Nanobody variants against FabG

The target was 3-oxoacyl-[acyl-carrier-protein] reductase FabG.

Target sequence: MPHVRELFDLSGRVAVVTGGSRGLGLEIAEGLGEAGARVVVAARRAQWLGPAEEHLRARGIEVAAVACDVADPEQARRLVQVAVDRFGRLDVLVNNAGVSWGAPLEEMPLERWRQVLDVNLTGTFLVTQAAVPVMKAAGWGRIVNVASVAGLVGSPAEILDAVGYAASKGGVVALTRDLAVKLAPFGITVNAVAPGFFPTRMSEKLLERVGDRVVSRVPMGRLGREGDLKGVVVFLASEAARYVTGQVLAVDGGSTAV

Starting nanobody, numbered sequentially along the chain: QWQLVESGGGLVQAGGSLRLSCTASGFDFDLLDMAWYRQTAGNEREWVAFITSDNKKKYAKSVKGRFTISRDNAKNTVYLQMNSLKPEDTAVYYCATIAYDIKNAEEKDYWGQGTPVTVSS

Backbone model:
Amino acid sequence: MPHVRELFDLSGRVAVVTGGSRGLGLEIAEGLGEAGARVVVAARRAQWLGPAEEHLRARGIEVAAVACDVADPEQARRLVQVAVDRFGRLDVLVNNAGVSWGAPLEEMPLERWRQVLDVNLTGTFLVTQAAVPVMKAAGWGRIVNVASVAGLVGSPAEILDAVGYAASKGGVVALTRDLAVKLAPFGITVNAVAPGFFPTRMSEKLLERVGDRVVSRVPMGRLGREGDLKGVVVFLASEAARYVTGQVLAVDGGSTAV
Amino acid sequence: QWQLVESGGGLVQAGGSLRLSCTASGFDFDLLDMAWYRQTAGNEREWVAFITSDNKKKYAKSVKGRFTISRDNAKNTVYLQMNSLKPEDTAVYYCATIAYDIKNAEEKDYWGQGTPVTVSS
Repeated sequence: MPHVRELFDLSGRVAVVTGGSRGLGLEIAEGLGEAGARVVVAARRAQWLGPAEEHLRARGIEVAAVACDVADPEQARRLVQVAVDRFGRLDVLVNNAGVSWGAPLEEMPLERWRQVLDVNLTGTFLVTQAAVPVMKAAGWGRIVNVASVAGLVGSPAEILDAVGYAASKGGVVALTRDLAVKLAPFGITVNAVAPGFFPTRMSEKLLERVGDRVVSRVPMGRLGREGDLKGVVVFLASEAARYVTGQVLAVDGGSTAV
Repeated sequence: QWQLVESGGGLVQAGGSLRLSCTASGFDFDLLDMAWYRQTAGNEREWVAFITSDNKKKYAKSVKGRFTISRDNAKNTVYLQMNSLKPEDTAVYYCATIAYDIKNAEEKDYWGQGTPVTVSS
């Protein structure tokens, strides 16, 4: 029987992280690399791919950075091909690429609604569709979708007024469950994390105005912070989670338990 | 209303130096990570240098040891000191950042208009 610490070891694994050039995606990529995986980080906007690649390499992590619009089927296929060409395999897929667009319901432009669904939901589907044949051939795979508490529960408009984002993340939850059932016979697990509010440097201004209201809804009495998500994703990507599939794990300080 | 404006480009001979500036307006500059990119005609923009809000710096291999990024938060300005310039450094140089748009709950990329740099032999 392997030591429990060995169950979390990702040495020899290759992970693709979409939306991996900054924010939560970069934290996830770093965590997978710290556990021994080689990583491919993808982002639609190439602006931060160079800095992200350098960040990971400076930490001794073997990395490739790829420009990818996940809503484009050919680019989704190419992303998977880079993992196979560069590292010879693809074991872990983290679908983290996402966008939001906020507006009151009556003013939400249809184009922005479609854009959000296309990136968050269709993009998750397209990259997964490309990755699954590789995982099936290997008889092993881990798919971790980054949903959101916004896909589990509603939000007051003063906290988050983005109905397309909420709908898209709800769709990711449903997709997670259905694919888990369909892919289980092939040694592939499919799970989601649903983060609560994790401030970024870019969202700190919003939090100065409404942070007390957000924190008051969190039983742990604080927002998400650096380090709070990567361990959960490493668990779901590892042998420690080999009997865990179809699950949606809120990482939210208890916000959705009340 | 958010704007990035580059300045300091021009014509310089190989081996020379230039200092580029990028002034941010409408942003909370102390929170921004800032980057410099460059672009030659017909090519994609190439990352050059990056500085975090807490002053950590990173460089592309092609410029490391020759270029220095810095920031002055009191002036809302990021700089690129370019030394030992080569003809291959000829490009339009852009500063860039990502900021959170509270109105639309969206992270959004911002680019300056660019400042041309020509390095002659």

Every structure, and every verdict on whether an edit raised, lowered or preserved binding, was computed rather than measured.

1. With A105->W included, the binder was predicted to outbind the starting design by a wide margin. In CDR3, alanine had offered only a backbone hydrogen bond to target S100. Tryptophan kept it, lay against target G102, I159, L160, D161 and L206, and hydrogen-bonded to the D161 backbone. Its large ring plausibly covered a partly hydrophobic surface beyond alanine's reach. This variant became the running best.

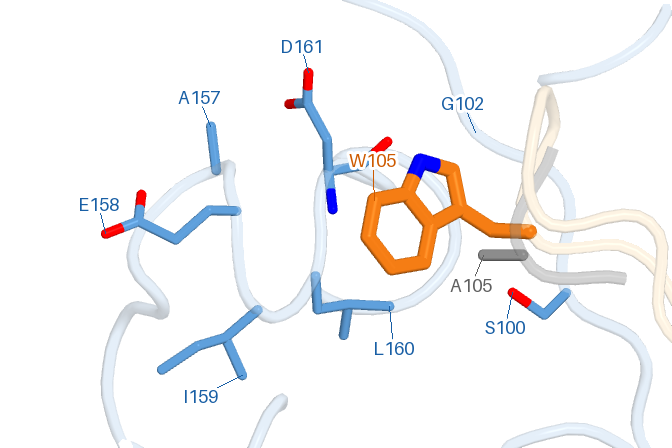
A105->W is shown with the old side chain gray, the new one orange, and target residues including S100, L160 and D161 blue. In every panel, a dashed line is a polar contact in that particular model; the text goes by what most predictions agree on, which may be fewer bonds.

2. The variant with K58->Y and N104->H was set against the running best, and its predicted binding was superior. In CDR2, tyrosine kept lysine's contact with target E54 and exchanged H55 for P51, a natural partner for an aromatic ring. In CDR3, histidine preserved the contact with target W101 and the backbone hydrogen bond to G102, and also nestled against G102. Neither edit could be credited alone, and both were carried forward.

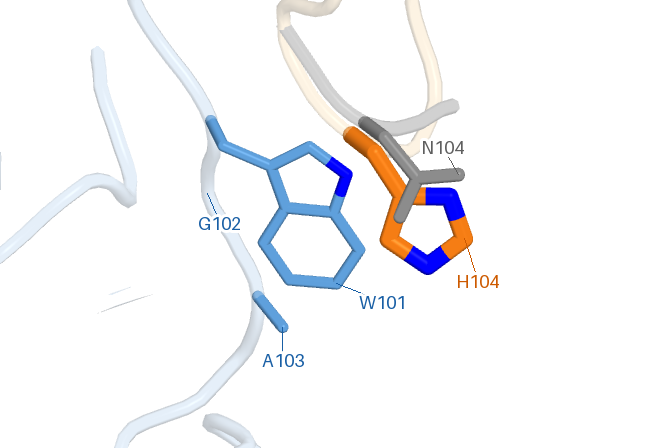
N104->H is shown beside target W101, G102 and A103.

3. Here's what Y58->N and Y100->H did to this binder: they sharply lowered its predicted affinity. Asparagine still touched target E54 but gave up P51, while histidine in CDR3 kept target M202 and added T200. Losing either tyrosine's broad ring could have been responsible.

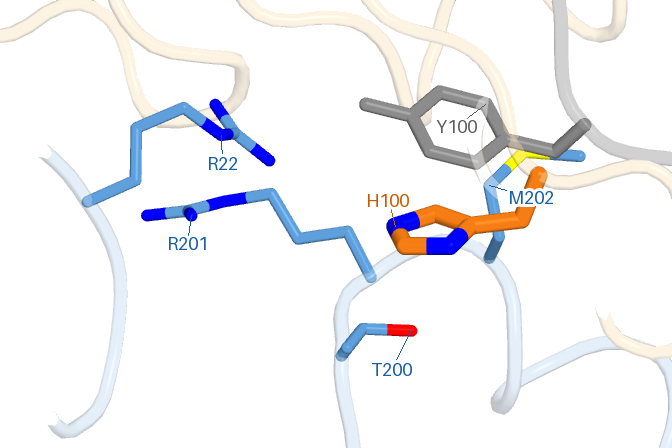
Y100->H is shown with target R22, T200, R201 and M202.

4. For H104->Q with W105->N, the computed verdict was strongly affinity-reducing. Glutamine retained the contact with target W101 and the backbone bond to G102, but lost histidine's close fit against G102. Asparagine merely grazed the target loops where tryptophan had bonded to S100 and covered G102, L160 and D161. This variant alone could not separate the two effects.

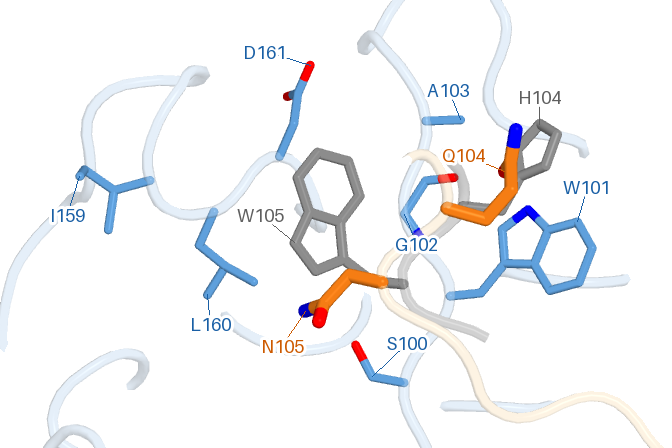
H104->Q and W105->N appear among target S100, W101, G102 and L160.

5. Put simply, W105->N alone was predicted to make the binder stick more tightly. Asparagine only brushed target S100, W101, L160 and L206, giving up tryptophan's firmer contacts, so the local picture did not explain the gain. Elsewhere, binder I98 and E107 both reached target M202, which may have helped. This became the running best, and it implicated H104->Q in the previous loss, at least alongside binder N105.

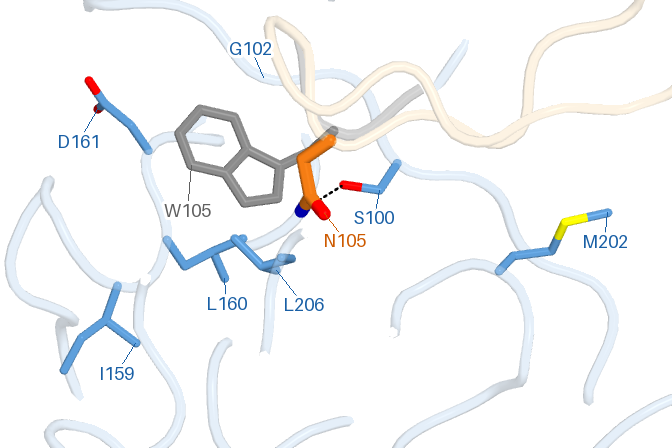
W105->N appears with target S100, L160, M202 and L206.

6. With Y58->R included, the binder was expected to fall far short of the running best. Tyrosine had by now rested on target G50, P51 and E54 and hydrogen-bonded to E54. Arginine touched only E54, and the binder's pose shifted. A flexible positive side chain apparently could not replace a ring on this helix, even beside a glutamate.

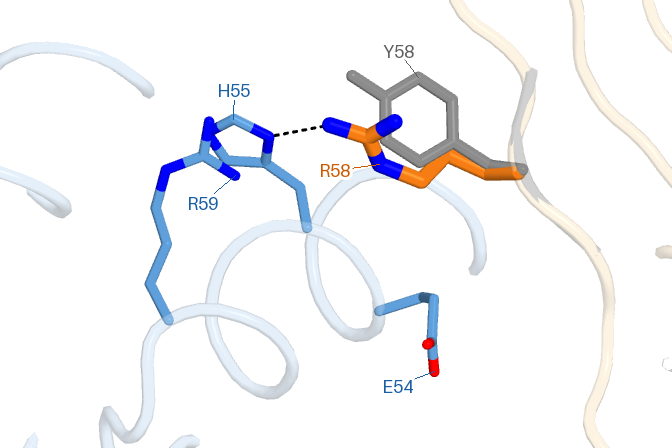
Y58->R is shown near target E54, H55 and R59, with the old binder laid onto the new pose.

7. The S53->T variant was compared with the running best, and its predicted binding was about the same. The CDR2 serine had hydrogen-bonded to target R201, which threonine scarcely reached, and binder Y100 lost touch with target L206. Those contacts seemed dispensable here, but the edit was not carried forward.

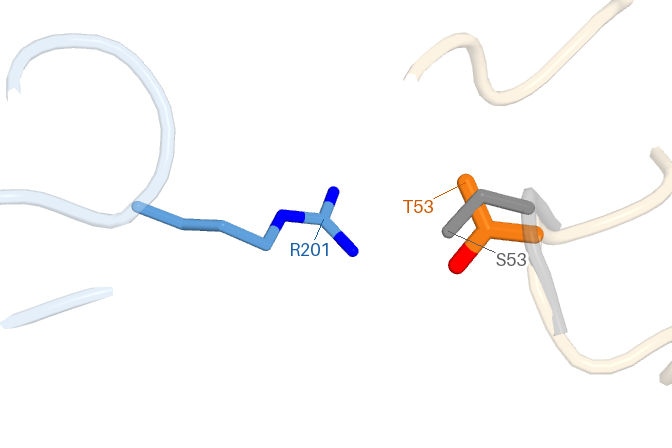
S53->T is shown beside target R201.

8. Here's what I98->T and E107->I did in CDR3: they left predicted affinity essentially unchanged. Threonine stayed against target R45 but lost M202. Isoleucine kept the backbone hydrogen bond to target R45, while surrendering glutamate's salt bridges to R22 and R45 and its contact with M202. The contacts did not explain why this cost so little. Neither edit was kept.

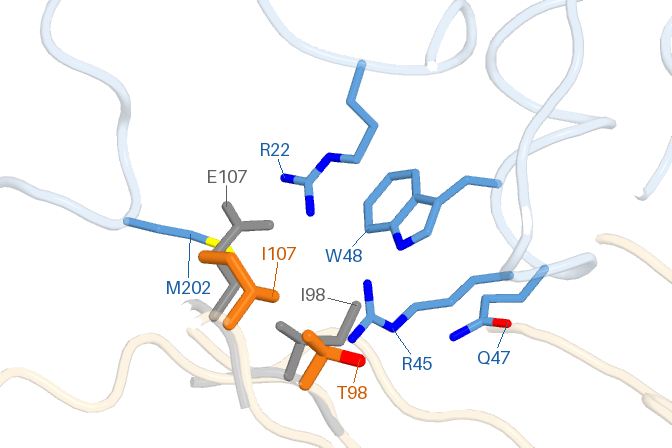
I98->T and E107->I appear with target R22, R45 and M202.

9. The computed verdict on Y58->G was strongly affinity-reducing. Without a side chain, this position hardly reached target E54, and tyrosine's hydrogen bond and its coverage of G50 and P51 disappeared. Binder W47 took up contact with those two target residues, evidently without compensating. As with arginine, the likely cost was the missing ring.

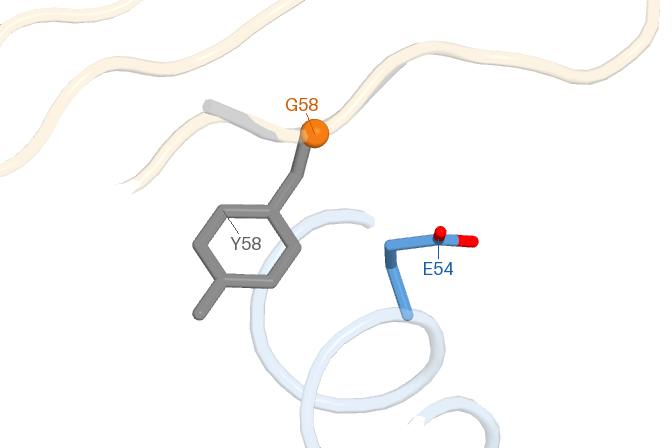
Y58->G is shown near target E54, with the old binder superimposed on the new pose.

10. In short, D109->Q was predicted to make the binder hold on far less tightly. This CDR3 aspartate had formed salt bridges with target R44 and R45. Glutamine hydrogen-bonded to target R45 and Q47 instead, and binder E107 lost its own bridge to R45. Neutral hydrogen bonds seemed a poor substitute for a negative charge beside adjacent arginines.

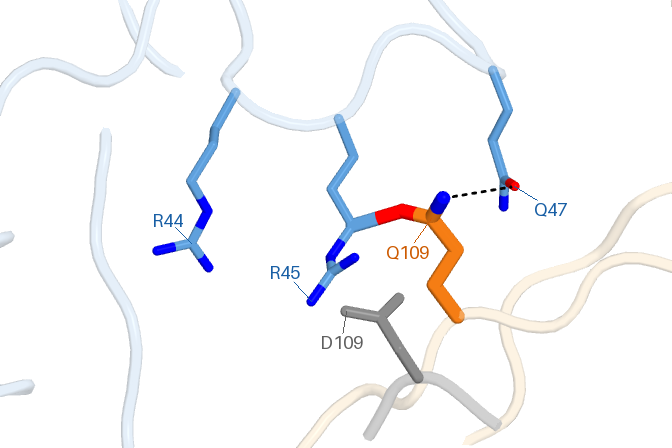
D109->Q is shown with target R44, R45 and Q47.

11. With A35->V and Y100->S included, the binder was expected to underperform the running best. In CDR1, valine met target W48 and P51, whereas alanine had touched Q47. Serine kept target S203 but lost tyrosine's hydrophobic partners, M202 and L206. The pose also moved, and either the added bulk or the lost ring might have been to blame.

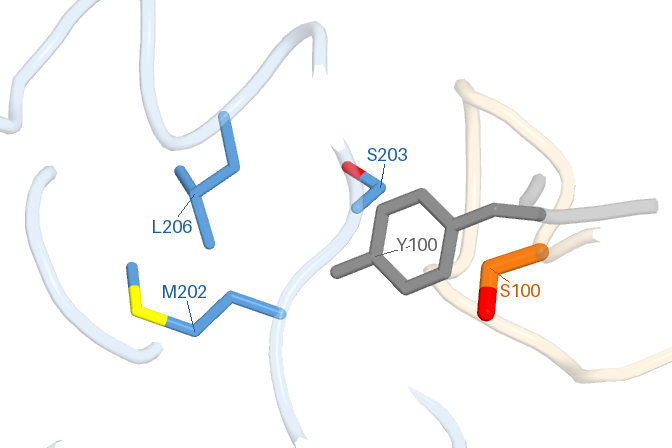
Y100->S appears beside target M202, S203 and L206.

12. The Y100->R variant was set against the running best, and its modelled binding was far inferior. Arginine retained target M202 and S203 but traded L206 for R201. Meanwhile, binder L31, D33 and S53 all lost their polar links to target R201. Placing a positive charge beside that arginine probably disturbed the network around it.

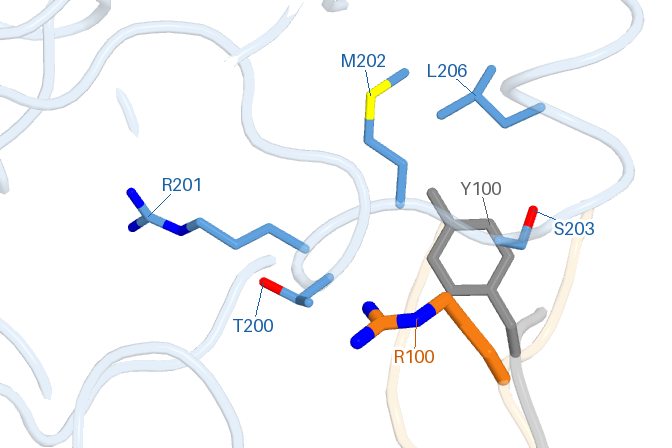
Y100->R appears among target R201, M202, S203 and L206.

13. Here's what D33->L and K56->N did: they greatly lowered predicted affinity. The CDR1 aspartate had leaned on target W48 and formed a salt bridge with R201, while the CDR2 lysine had only skimmed target E54. The variant could not be placed reliably on the target, so its contacts were unknown. The loss of aspartate's charge was a plausible cause, though neither edit was tested alone.

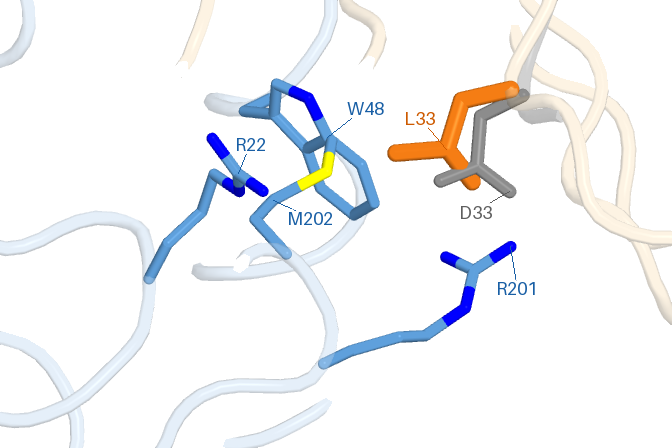
D33->L is shown near target R22, W48, R201 and M202, with the variant laid onto the earlier design's pose.

14. For F50->Q, the prediction read strongly affinity-reducing. The CDR2 phenylalanine had sat against target Q47, W48 and P51, and glutamine held on to P51 alone. Binder I98 gained contact with target W48, but a polar, flexible side chain at position 50 seemed ill suited to the rings on this helix face.

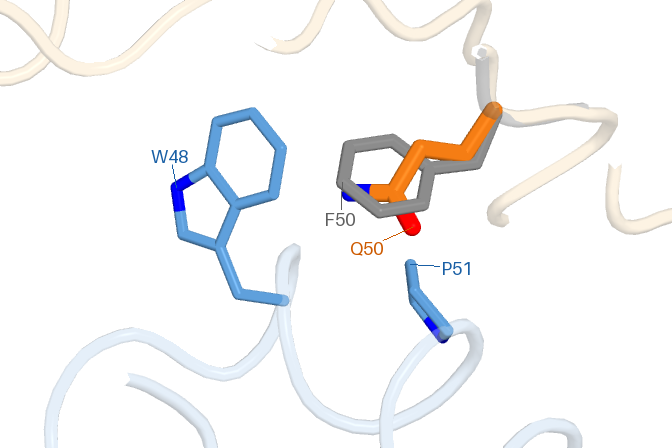
F50->Q is shown by target W48 and P51, with the old binder overlaid on the new pose.

15. Put simply, A35->N was predicted to make the binder stick much less tightly. Asparagine touched target Q47 just as alanine had, but binder Y37 lost its close fit with Q47, binder D33 left target W48, and binder L31 lost its backbone bond to target R201. The larger, polar side chain may have unsettled its neighbours.

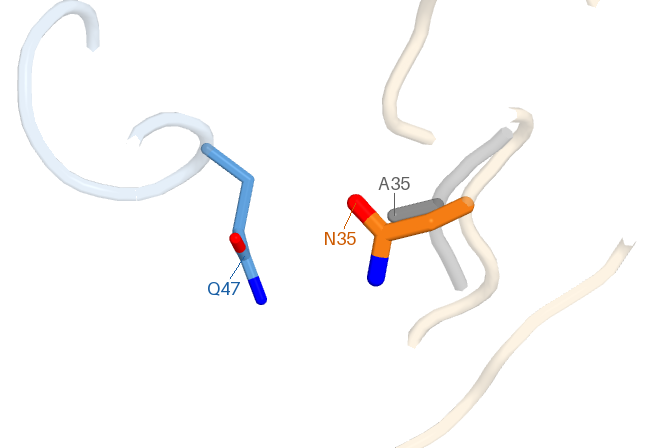
A35->N is shown beside target Q47.

16. With K56->R included, the binder was expected to trail the running best by a long way. Lysine had only lightly met target E54, whereas arginine lay near the similarly charged target R201. Binder Y58 also lost its contact with target G50 and its hydrogen bond to E54. Repulsion may have made this normally conservative edit costly.

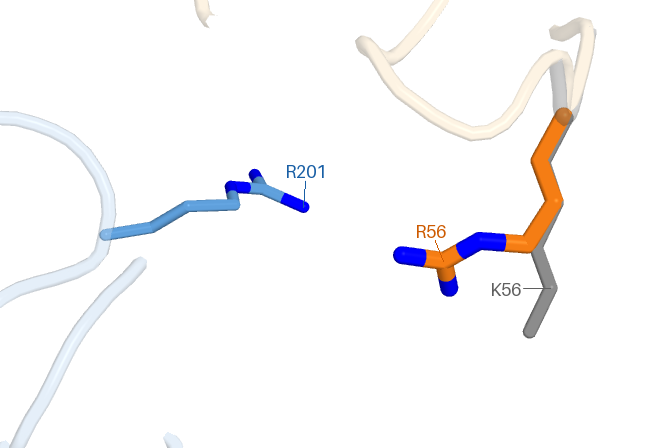
K56->R is shown near target R201, with the old binder laid onto the new pose.

17. The variant with I102->A and D109->W was compared with the running best, and its predicted binding was much weaker. In CDR3, isoleucine had lain along target K205, L206 and R209, while alanine made no lasting contact. Tryptophan rested against target R45 and Q47 but forfeited the salt bridges to R44 and R45. That echoed D109->Q, although either edit could have contributed.

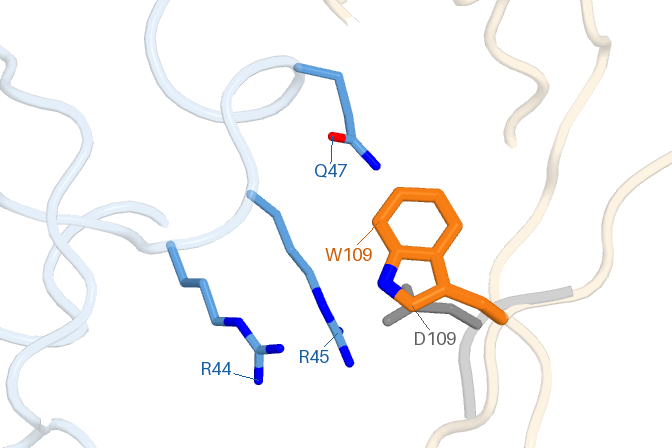
D109->W is shown with target R44, R45 and Q47.

The best design overall was variant 5, which differed from the start by K58->Y, N104->H and A105->N. It was predicted to bind far better than the start, and its interface was modelled with confidence.

Final sequence: QWQLVESGGGLVQAGGSLRLSCTASGFDFDLLDMAWYRQTAGNEREWVAFITSDNKKYYAKSVKGRFTISRDNAKNTVYLQMNSLKPEDTAVYYCATIAYDIKHNEEKDYWGQGTPVTVSS

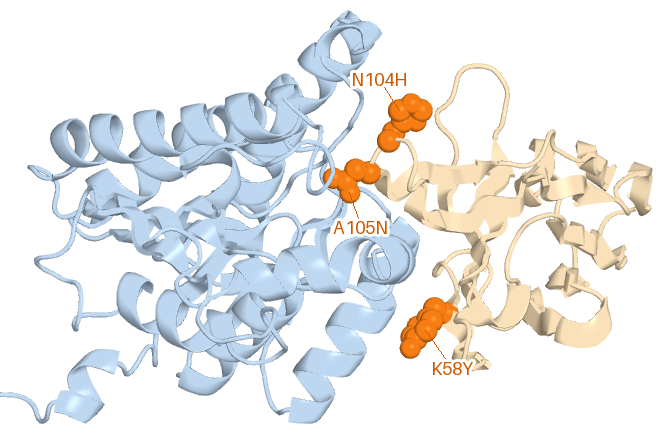
The whole final complex is shown with the target pale blue, the binder pale orange, and side chains that differ from the start as orange spheres.

Taken together, the predictions favored aromatic side chains at binder F50 and Y58, against the target helix running through Q47 to E54, with a small residue at binder position 35. They favored a negative charge at binder D109, facing target R44 and R45. Binder Y100 suited target M202 and L206, and histidine was preferred to glutamine at binder position 104, beside target W101 and G102. At binder position 105, tryptophan beat alanine and asparagine later beat tryptophan, so more contact was not always better.

An acidic binder D33 near target R201 and a hydrophobic binder I102 along target L206 also looked worth keeping, though both were changed only in paired edits. Binder position 53 tolerated threonine, and positions 98 and 107 tolerated a joint change, so not every hydrogen bond or salt bridge seemed essential. What the predictions disfavored was removing the binder's rings at 50, 58 or 100, enlarging 35, neutralizing 109, or placing arginine at 56 or 100, close to target R201.